Designing a minibinder for a transcobalamin-like C-terminal domain

How can a small protein hold on to a surface that mixes exposed backbone, greasy side chains and acidic groups? Each of these asks for a different partner, and any polar group that is buried must be compensated for the water it loses. That is the problem posed by this site on a transcobalamin-like C-terminal domain-containing protein from Bacilli. All structures and outcomes here are computed predictions, not laboratory measurements.

Target sequence: MKKWLFLMSASATLVACGTEATETAESINQANDLIEVTINVAVDGETIEDGSITSNVEEDAVLFDVMEASFDVEDEDGFITAINGYEQDEDANKYWLFDLNGEMAPVGAQDLELSDGDVVDFNLEELE

Starting binder, 89 residues: GELEIEPKRSLAFGKGAMRAVRLRYDGKTLGLPLPMSLEAARELRRRAAELGKEERIRLMREALARMDPNDPFVRDARRRFEAFVREIQ

In the starting model, the binder's first strand and the loop after it, from Arg9 to Gly16, run along the target and hydrogen-bond to its backbone. Two more strands and two helices add contacts. Each step mutates the current lead, the best binder so far, and is compared with it.

Q: Binder Ser10 lies against target Phe98, pairs with its backbone and hydrogen-bonds to the backbone of Ala105. Binder Leu11 rests on target Phe79, Tyr95 and Leu97. What does S10A+L11M do?

A: It ranks far lower. Ala10 keeps the Phe98 contacts but lacks the bond to Ala105, Met11 leaves Phe79, and binder Lys15 loses its salt bridge. The missing hydroxyl may matter, but either mutation could be responsible.

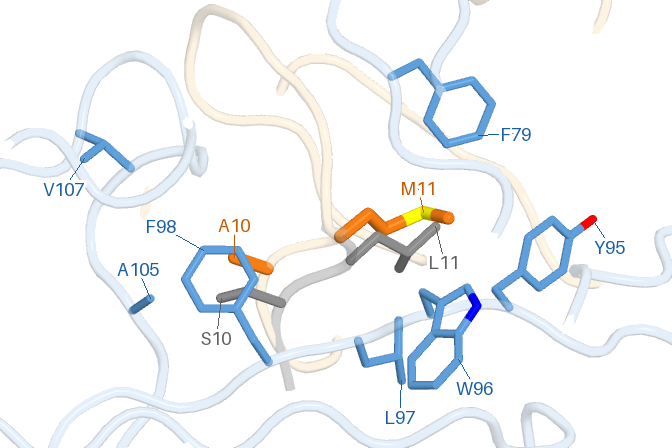
S10A+L11M near target Phe79, Tyr95, Leu97, Phe98 and Ala105, with old side chains gray, new ones orange and target residues blue. In every panel, a dashed line is a polar contact in that particular model; the discussion ignores those that don't recur across predictions.

Q: Lys15, in the binder's loop, lies against target Gln110 and forms a salt bridge with Asp111. How does K15L fare?

A: It underperforms in silico. Leucine hardly reaches either residue, and binder Gly14 and Gly16 each lose a hydrogen bond. The charge pair probably helps hold the loop in place.

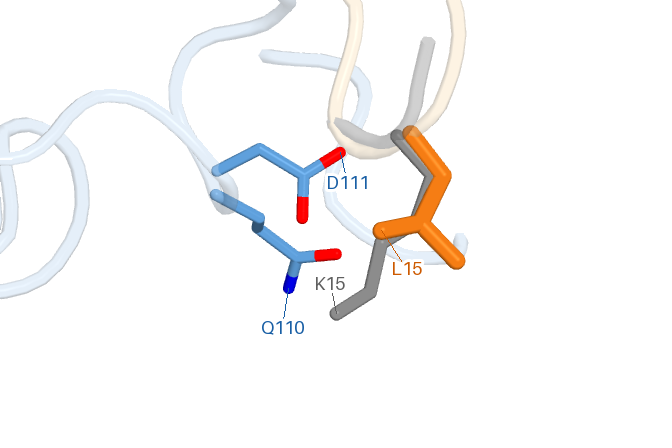
K15L beside target Gln110 and Asp111.

Q: Arg9, on the binder's first strand, contacts target Leu97 and Asp99 and forms salt bridges with Asp99 and Glu125. What follows from R9A?

A: A predicted gain, and R9A enters the current lead. Ala9 keeps only the Leu97 contact, while binder Leu11 leaves target Phe79. The contacts do not explain the gain, though exposed salt bridges may barely repay the cost of desolvating and immobilizing an arginine.

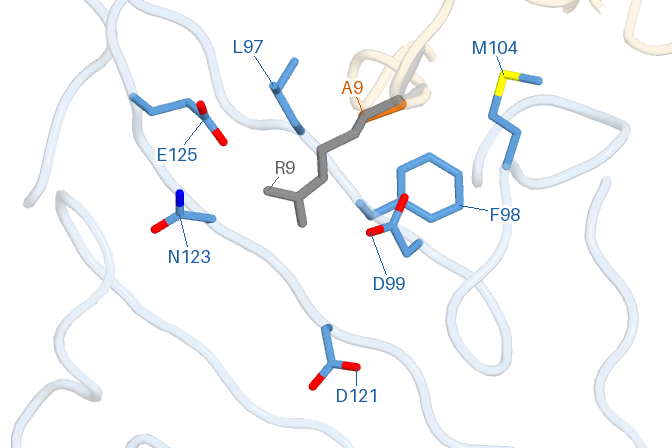
R9A with target Leu97, Asp99 and Glu125.

Q: Binder Lys15 pairs with target Asp111, and the backbone of Gly31, on the third strand, hydrogen-bonds to target Asn93. What about K15T+G31S?

A: The pair ranks far lower, and no reliable binding arrangement emerges. Threonine cannot supply the positive charge, and serine might crowd the glycine's position, but their effects cannot be separated.

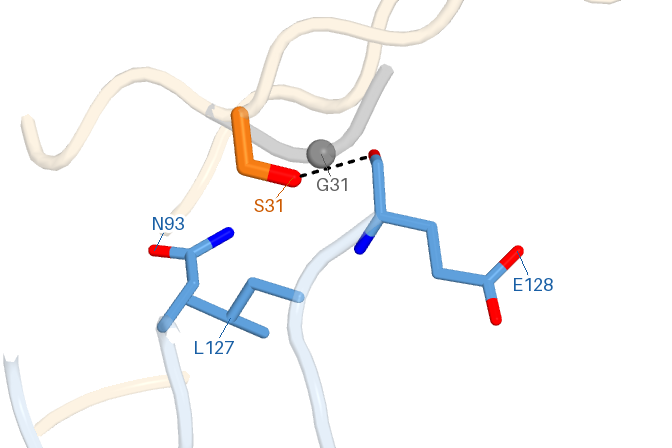
G31S near target Asn93, Leu127 and Glu128.

Q: Gly16, in the binder's loop, shares a backbone hydrogen bond with target Gly108. What happens with G16W?

A: The predicted loss is large. Trp16 only grazes Gly108, binder Gly14 loses its bonds to target Ala109 and Gln110, and the Lys15 salt bridge breaks. The loop may need a shape that glycine adopts more easily than a bulky residue.

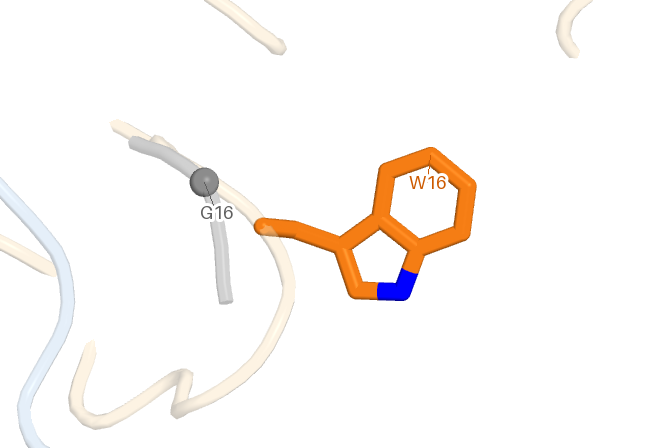
G16W, with no target residue close enough to be drawn.

Q: Arg19, on the binder's second strand, hydrogen-bonds to the backbone of target Ala105, while Leu30, on the third, just brushes target Glu128. How does R19Y+L30Y compare?

A: It outperforms the current lead in silico, and both mutations are kept. Tyr19 preserves the Ala105 bond and adds contact with target Met104, whereas Tyr30 only skims target Asn93, Leu127 and Glu128. A ring that both packs and donates a hydrogen bond is the likelier contributor, although neither mutation is tested alone.

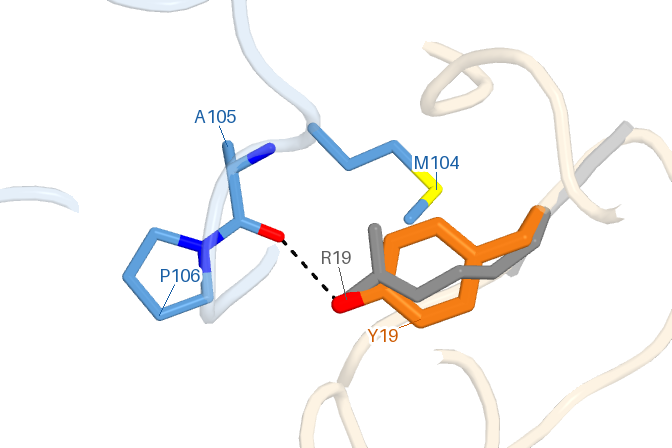
R19Y beside target Met104, Ala105 and Pro106.

Q: Binder Phe13, in the loop, leans on target Phe79 and pairs with the backbone of Ala109. Binder Tyr30 has only glancing contacts. Where does F13M+Y30L rank?

A: Higher, so the current lead gains Met13 and returns to Leu30. Methionine keeps both of the phenylalanine's contacts, and leucine again brushes target Glu128. Small contacts come and go elsewhere without clearly explaining the gain. A flexible chain may settle better on Phe79, but the reversion could also contribute.

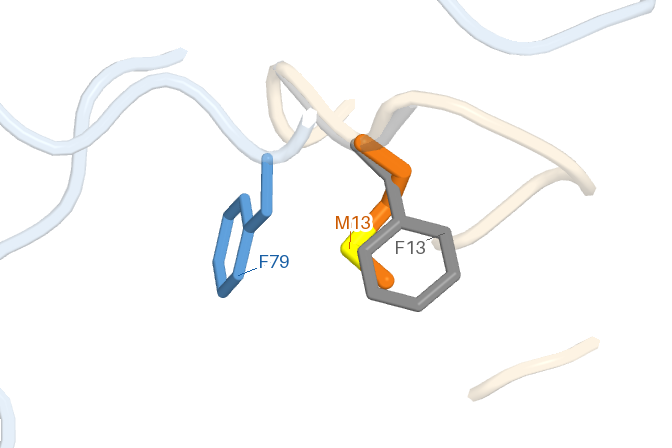
F13M against target Phe79.

Q: On the binder's third strand, Leu30 is at the fringe near target Glu128, and Pro33 sits on target Tyr95 and Leu127. What is the effect of L30F+P33M?

A: It is expected to reduce affinity sharply. Met33 keeps the same partners and Phe30 makes little contact, but binder Gly31 trades its bond to target Asn93 for one to Leu127. Binder Ala20 and Phe73 also lose contacts, suggesting that the added bulk displaces this part of the binder.

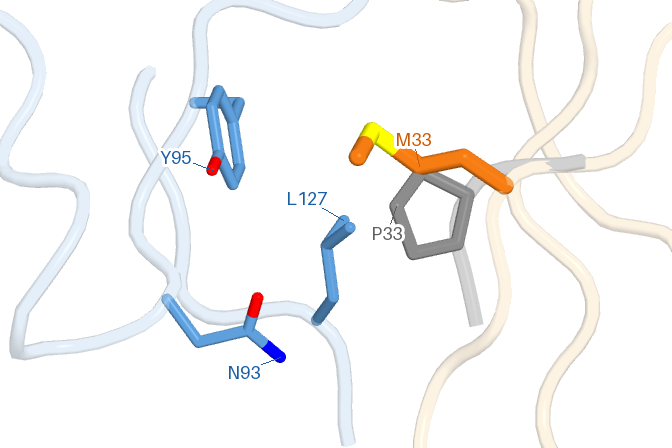
P33M with target Asn93, Tyr95 and Leu127.

Q: With binder Pro33 still on target Tyr95 and Leu127, what does P33A alone do?

A: The ranking is about the same, and the current lead keeps proline. Ala33 has only faint contact with Leu127, and binder Ala20 loses that residue too. The proline's packing therefore seems dispensable.

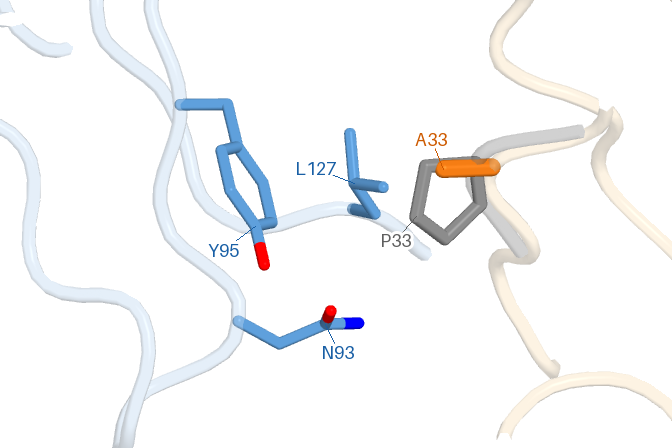
P33A near target Asn93, Tyr95 and Leu127.

Q: Binder Ser10 bonds to the backbone of target Phe98 and Ala105, and Leu11 covers target Tyr95 and Leu97. How does the strand take S10I+L11V?

A: The variant underperforms badly in silico. Ile10 loses both hydrogen bonds, while Val11 moves onto target Ile80, Trp96, Phe98 and Phe122, roughly where binder Ala12 belongs. Ala12 in turn loses Ile80. The two branched residues appear to push the strand out of register.

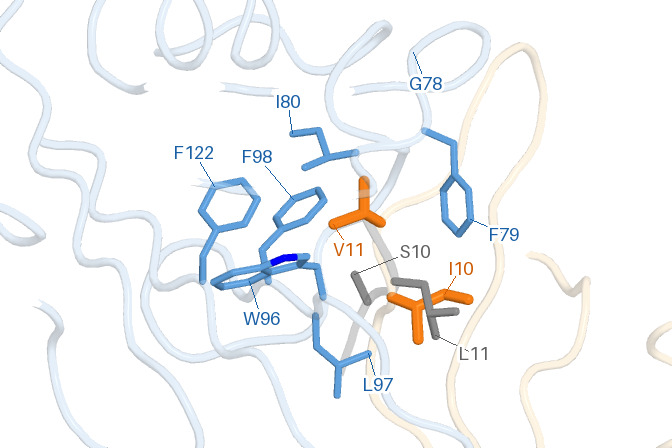
S10I+L11V among target Ile80, Trp96, Leu97, Phe98 and Phe122.

Q: Ala12, in the binder's loop, pairs with the backbone of target Ile80 and Trp96 and nestles against those residues and Phe98. Binder Pro33 lies on target Tyr95 and Leu127. What comes of A12W+P33Y?

A: A large predicted loss, with no dependable model of the complex. Both mutations put large rings where compact residues sat, so crowding at either site is plausible.

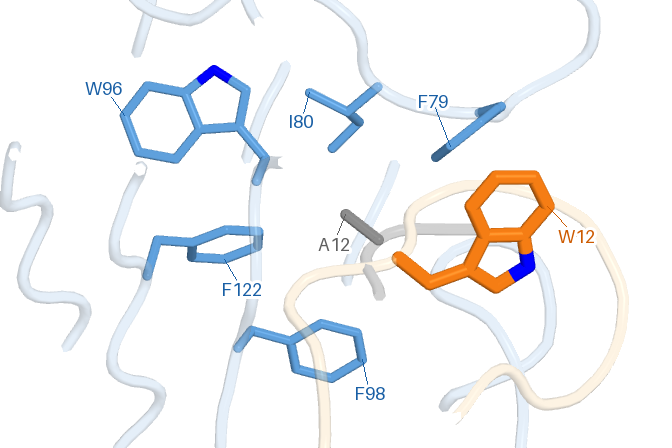
A12W laid onto the earlier design's pose, with target Phe79, Ile80, Trp96, Phe98 and Phe122.

Q: Ala20, on the binder's second strand, touches target Leu97 and Leu127. Ala41, in the first helix, scarcely reaches target Met104. How does A20L+A41L perform?

A: It ranks lower. Leu20 adds target Tyr95 and Leu41 reaches Met104, but binder Pro33 loses target Leu127 and binder Phe73 loses Tyr95. The new contacts may simply displace existing ones.

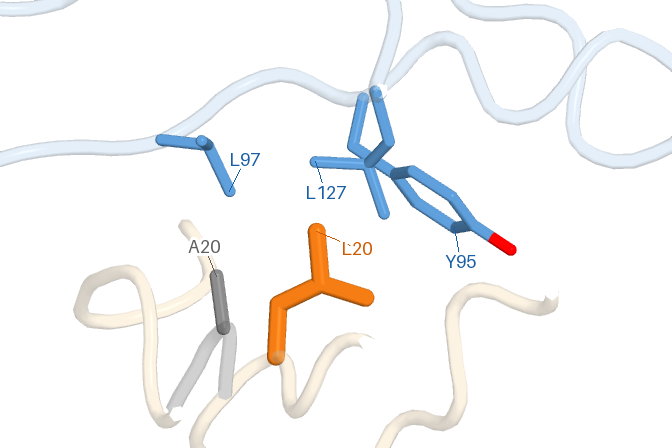
A20L with target Tyr95, Leu97 and Leu127.

Q: Lys8, on the binder's first strand, forms a salt bridge with target Glu125, and Pro33 contacts target Tyr95 and Leu127. What does K8Q+P33M bring?

A: A steep predicted loss. Gln8 gives up the salt bridge and merely brushes target Met104. Met33 retains its partners, but binder Phe73 again comes off Tyr95. Both variants carrying P33M fare poorly, which casts suspicion on methionine here without isolating it from the accompanying mutations.

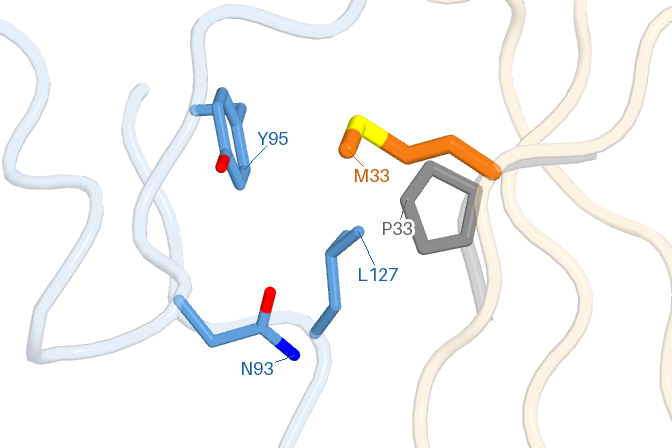
P33M beside target Asn93, Tyr95 and Leu127.

Q: Binder Leu11 rests on target Tyr95 and Leu97, while Ala17, in the loop, is only just in reach of target Pro106. What is predicted for L11Q+A17Y?

A: It ranks far lower, and the binder cannot be placed with confidence. Glutamine puts a polar amide on a greasy patch, and tyrosine may disturb the loop. Either could account for the result.

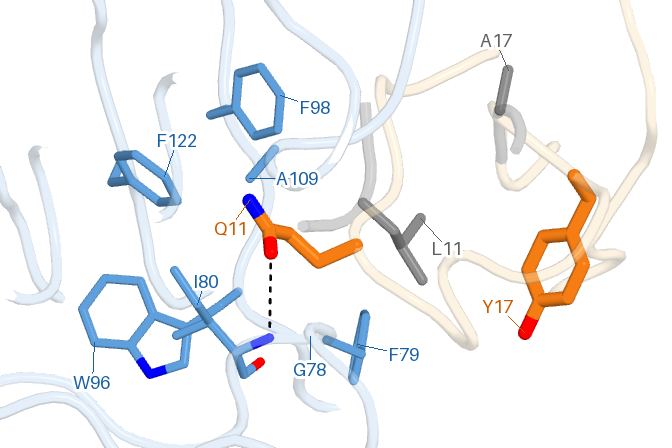
L11Q+A17Y, with target residues including Phe79, Ile80, Trp96 and Phe98.

Q: Arg22, on the binder's second strand, lies along target Glu128. Leu38, in the first helix, contacts target Met104 and Pro106. How does R22N+L38M turn out?

A: It is expected to reduce affinity. Asn22 leaves Glu128 and only grazes target Leu127, while Met38 keeps just Pro106. Binder Pro7 also loses Met104. Thinner coverage of that methionine, or the lost positive charge near Glu128, could be the reason.

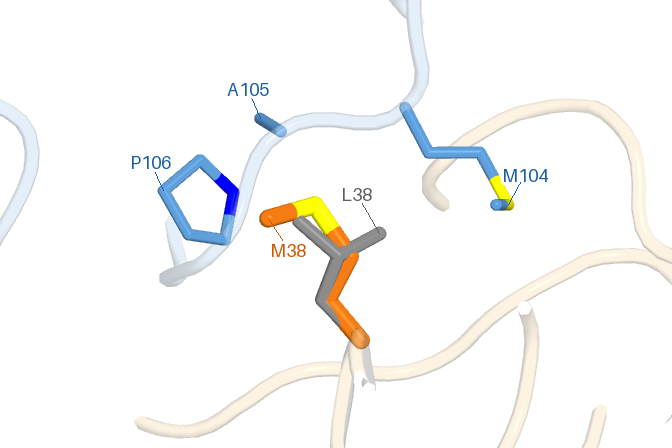
L38M near target Met104, Ala105 and Pro106.

Q: Binder Ala20 and Pro33 share target Leu127, and also touch target Leu97 and Tyr95, respectively. What happens with A20E+P33S?

A: The pair falls far behind in silico and yields no trustworthy complex. Since alanine is tolerated at position 33, suspicion falls more on Glu20, which brings a charge against two leucines near an acidic stretch of the target. Serine's own effect remains unknown.

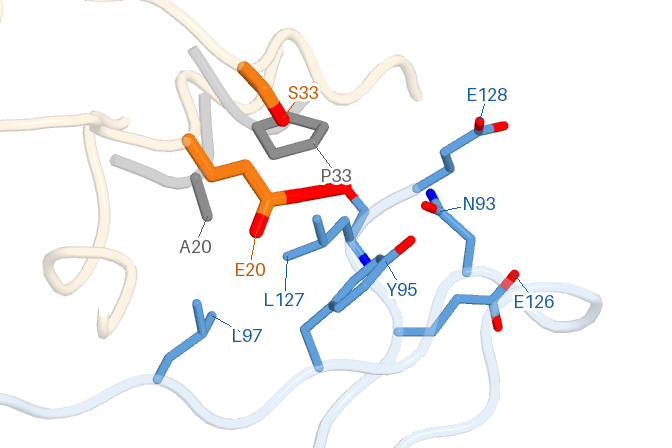
A20E+P33S among target Tyr95, Leu97, Glu126, Leu127 and Glu128.

Q: Binder Ala12 tucks against target Ile80, Trp96 and Phe98, with backbone bonds to the first two. What does A12W do by itself?

A: It ranks far lower. The modelled ring reaches target Leu63, Phe64, Met67, Ala109 and Phe122 as well as Ile80 and Phe98, but the backbone bond to Ile80 is gone. Forcing tryptophan so deep probably strains the fit, and this mutation could explain the A12W+P33Y result on its own.

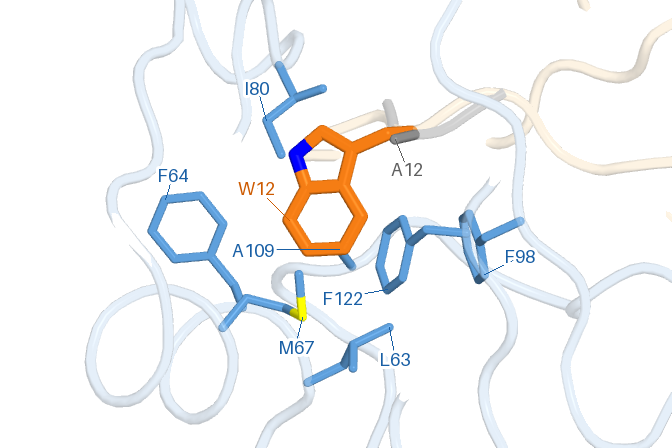
A12W among target Leu63, Phe64, Met67, Ile80, Phe98, Ala109 and Phe122.

Q: Binder Tyr19 lies against target Met104 and hydrogen-bonds to the backbone of Ala105. What is the outcome of Y19F?

A: A large predicted loss, with no convincing bound arrangement. Only the hydroxyl is removed, which suggests that its hydrogen bond is important. The original arginine could also donate that bond, whereas phenylalanine cannot.

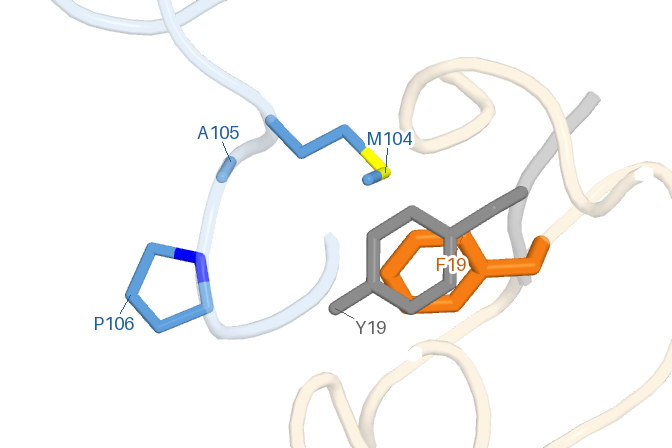
Y19F beside target Met104, Ala105 and Pro106.

The best design overall carries R9A+F13M+R19Y. It ranks far higher than the starting binder, and its interface is predicted with confidence.

Final binder: GELEIEPKASLAMGKGAMYAVRLRYDGKTLGLPLPMSLEAARELRRRAAELGKEERIRLMREALARMDPNDPFVRDARRRFEAFVREIQ

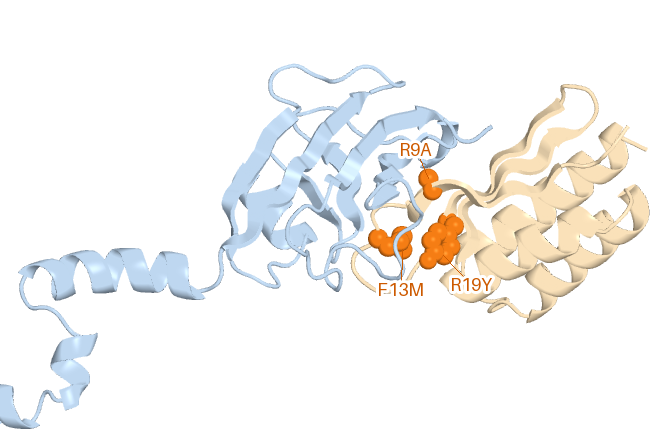
The whole final complex, with the target pale blue, the binder pale orange and side chains that differ from the start as orange spheres.

What does this target want from a binder? The predictions favor a strand and loop, at binder positions 10 to 16, that preserve backbone hydrogen bonds to target Gly78, Ile80, Trp96, Phe98 and Gly108 through Gln110. That segment does best with small residues at 12 and 16, lysine at 15 facing target Asp111, and methionine at 13 on target Phe79. Serine at 10 and leucine at 11 are also favored, though they are only ever changed in pairs of mutations. Alanine is preferred to arginine at 9.

Beyond this segment, the predictions favor a hydrogen-bond donor at binder position 19, with tyrosine reaching the backbone of target Ala105 while covering Met104. More tentatively, they favor compact nonpolar residues at 20 and 33 over target Tyr95, Leu97 and Leu127, and retaining binder Lys8, Arg22 and Leu38. They argue against bulky rings at 12 or 16, polar groups on the greasy patch, and extra side-chain contacts that come at the expense of backbone pairing.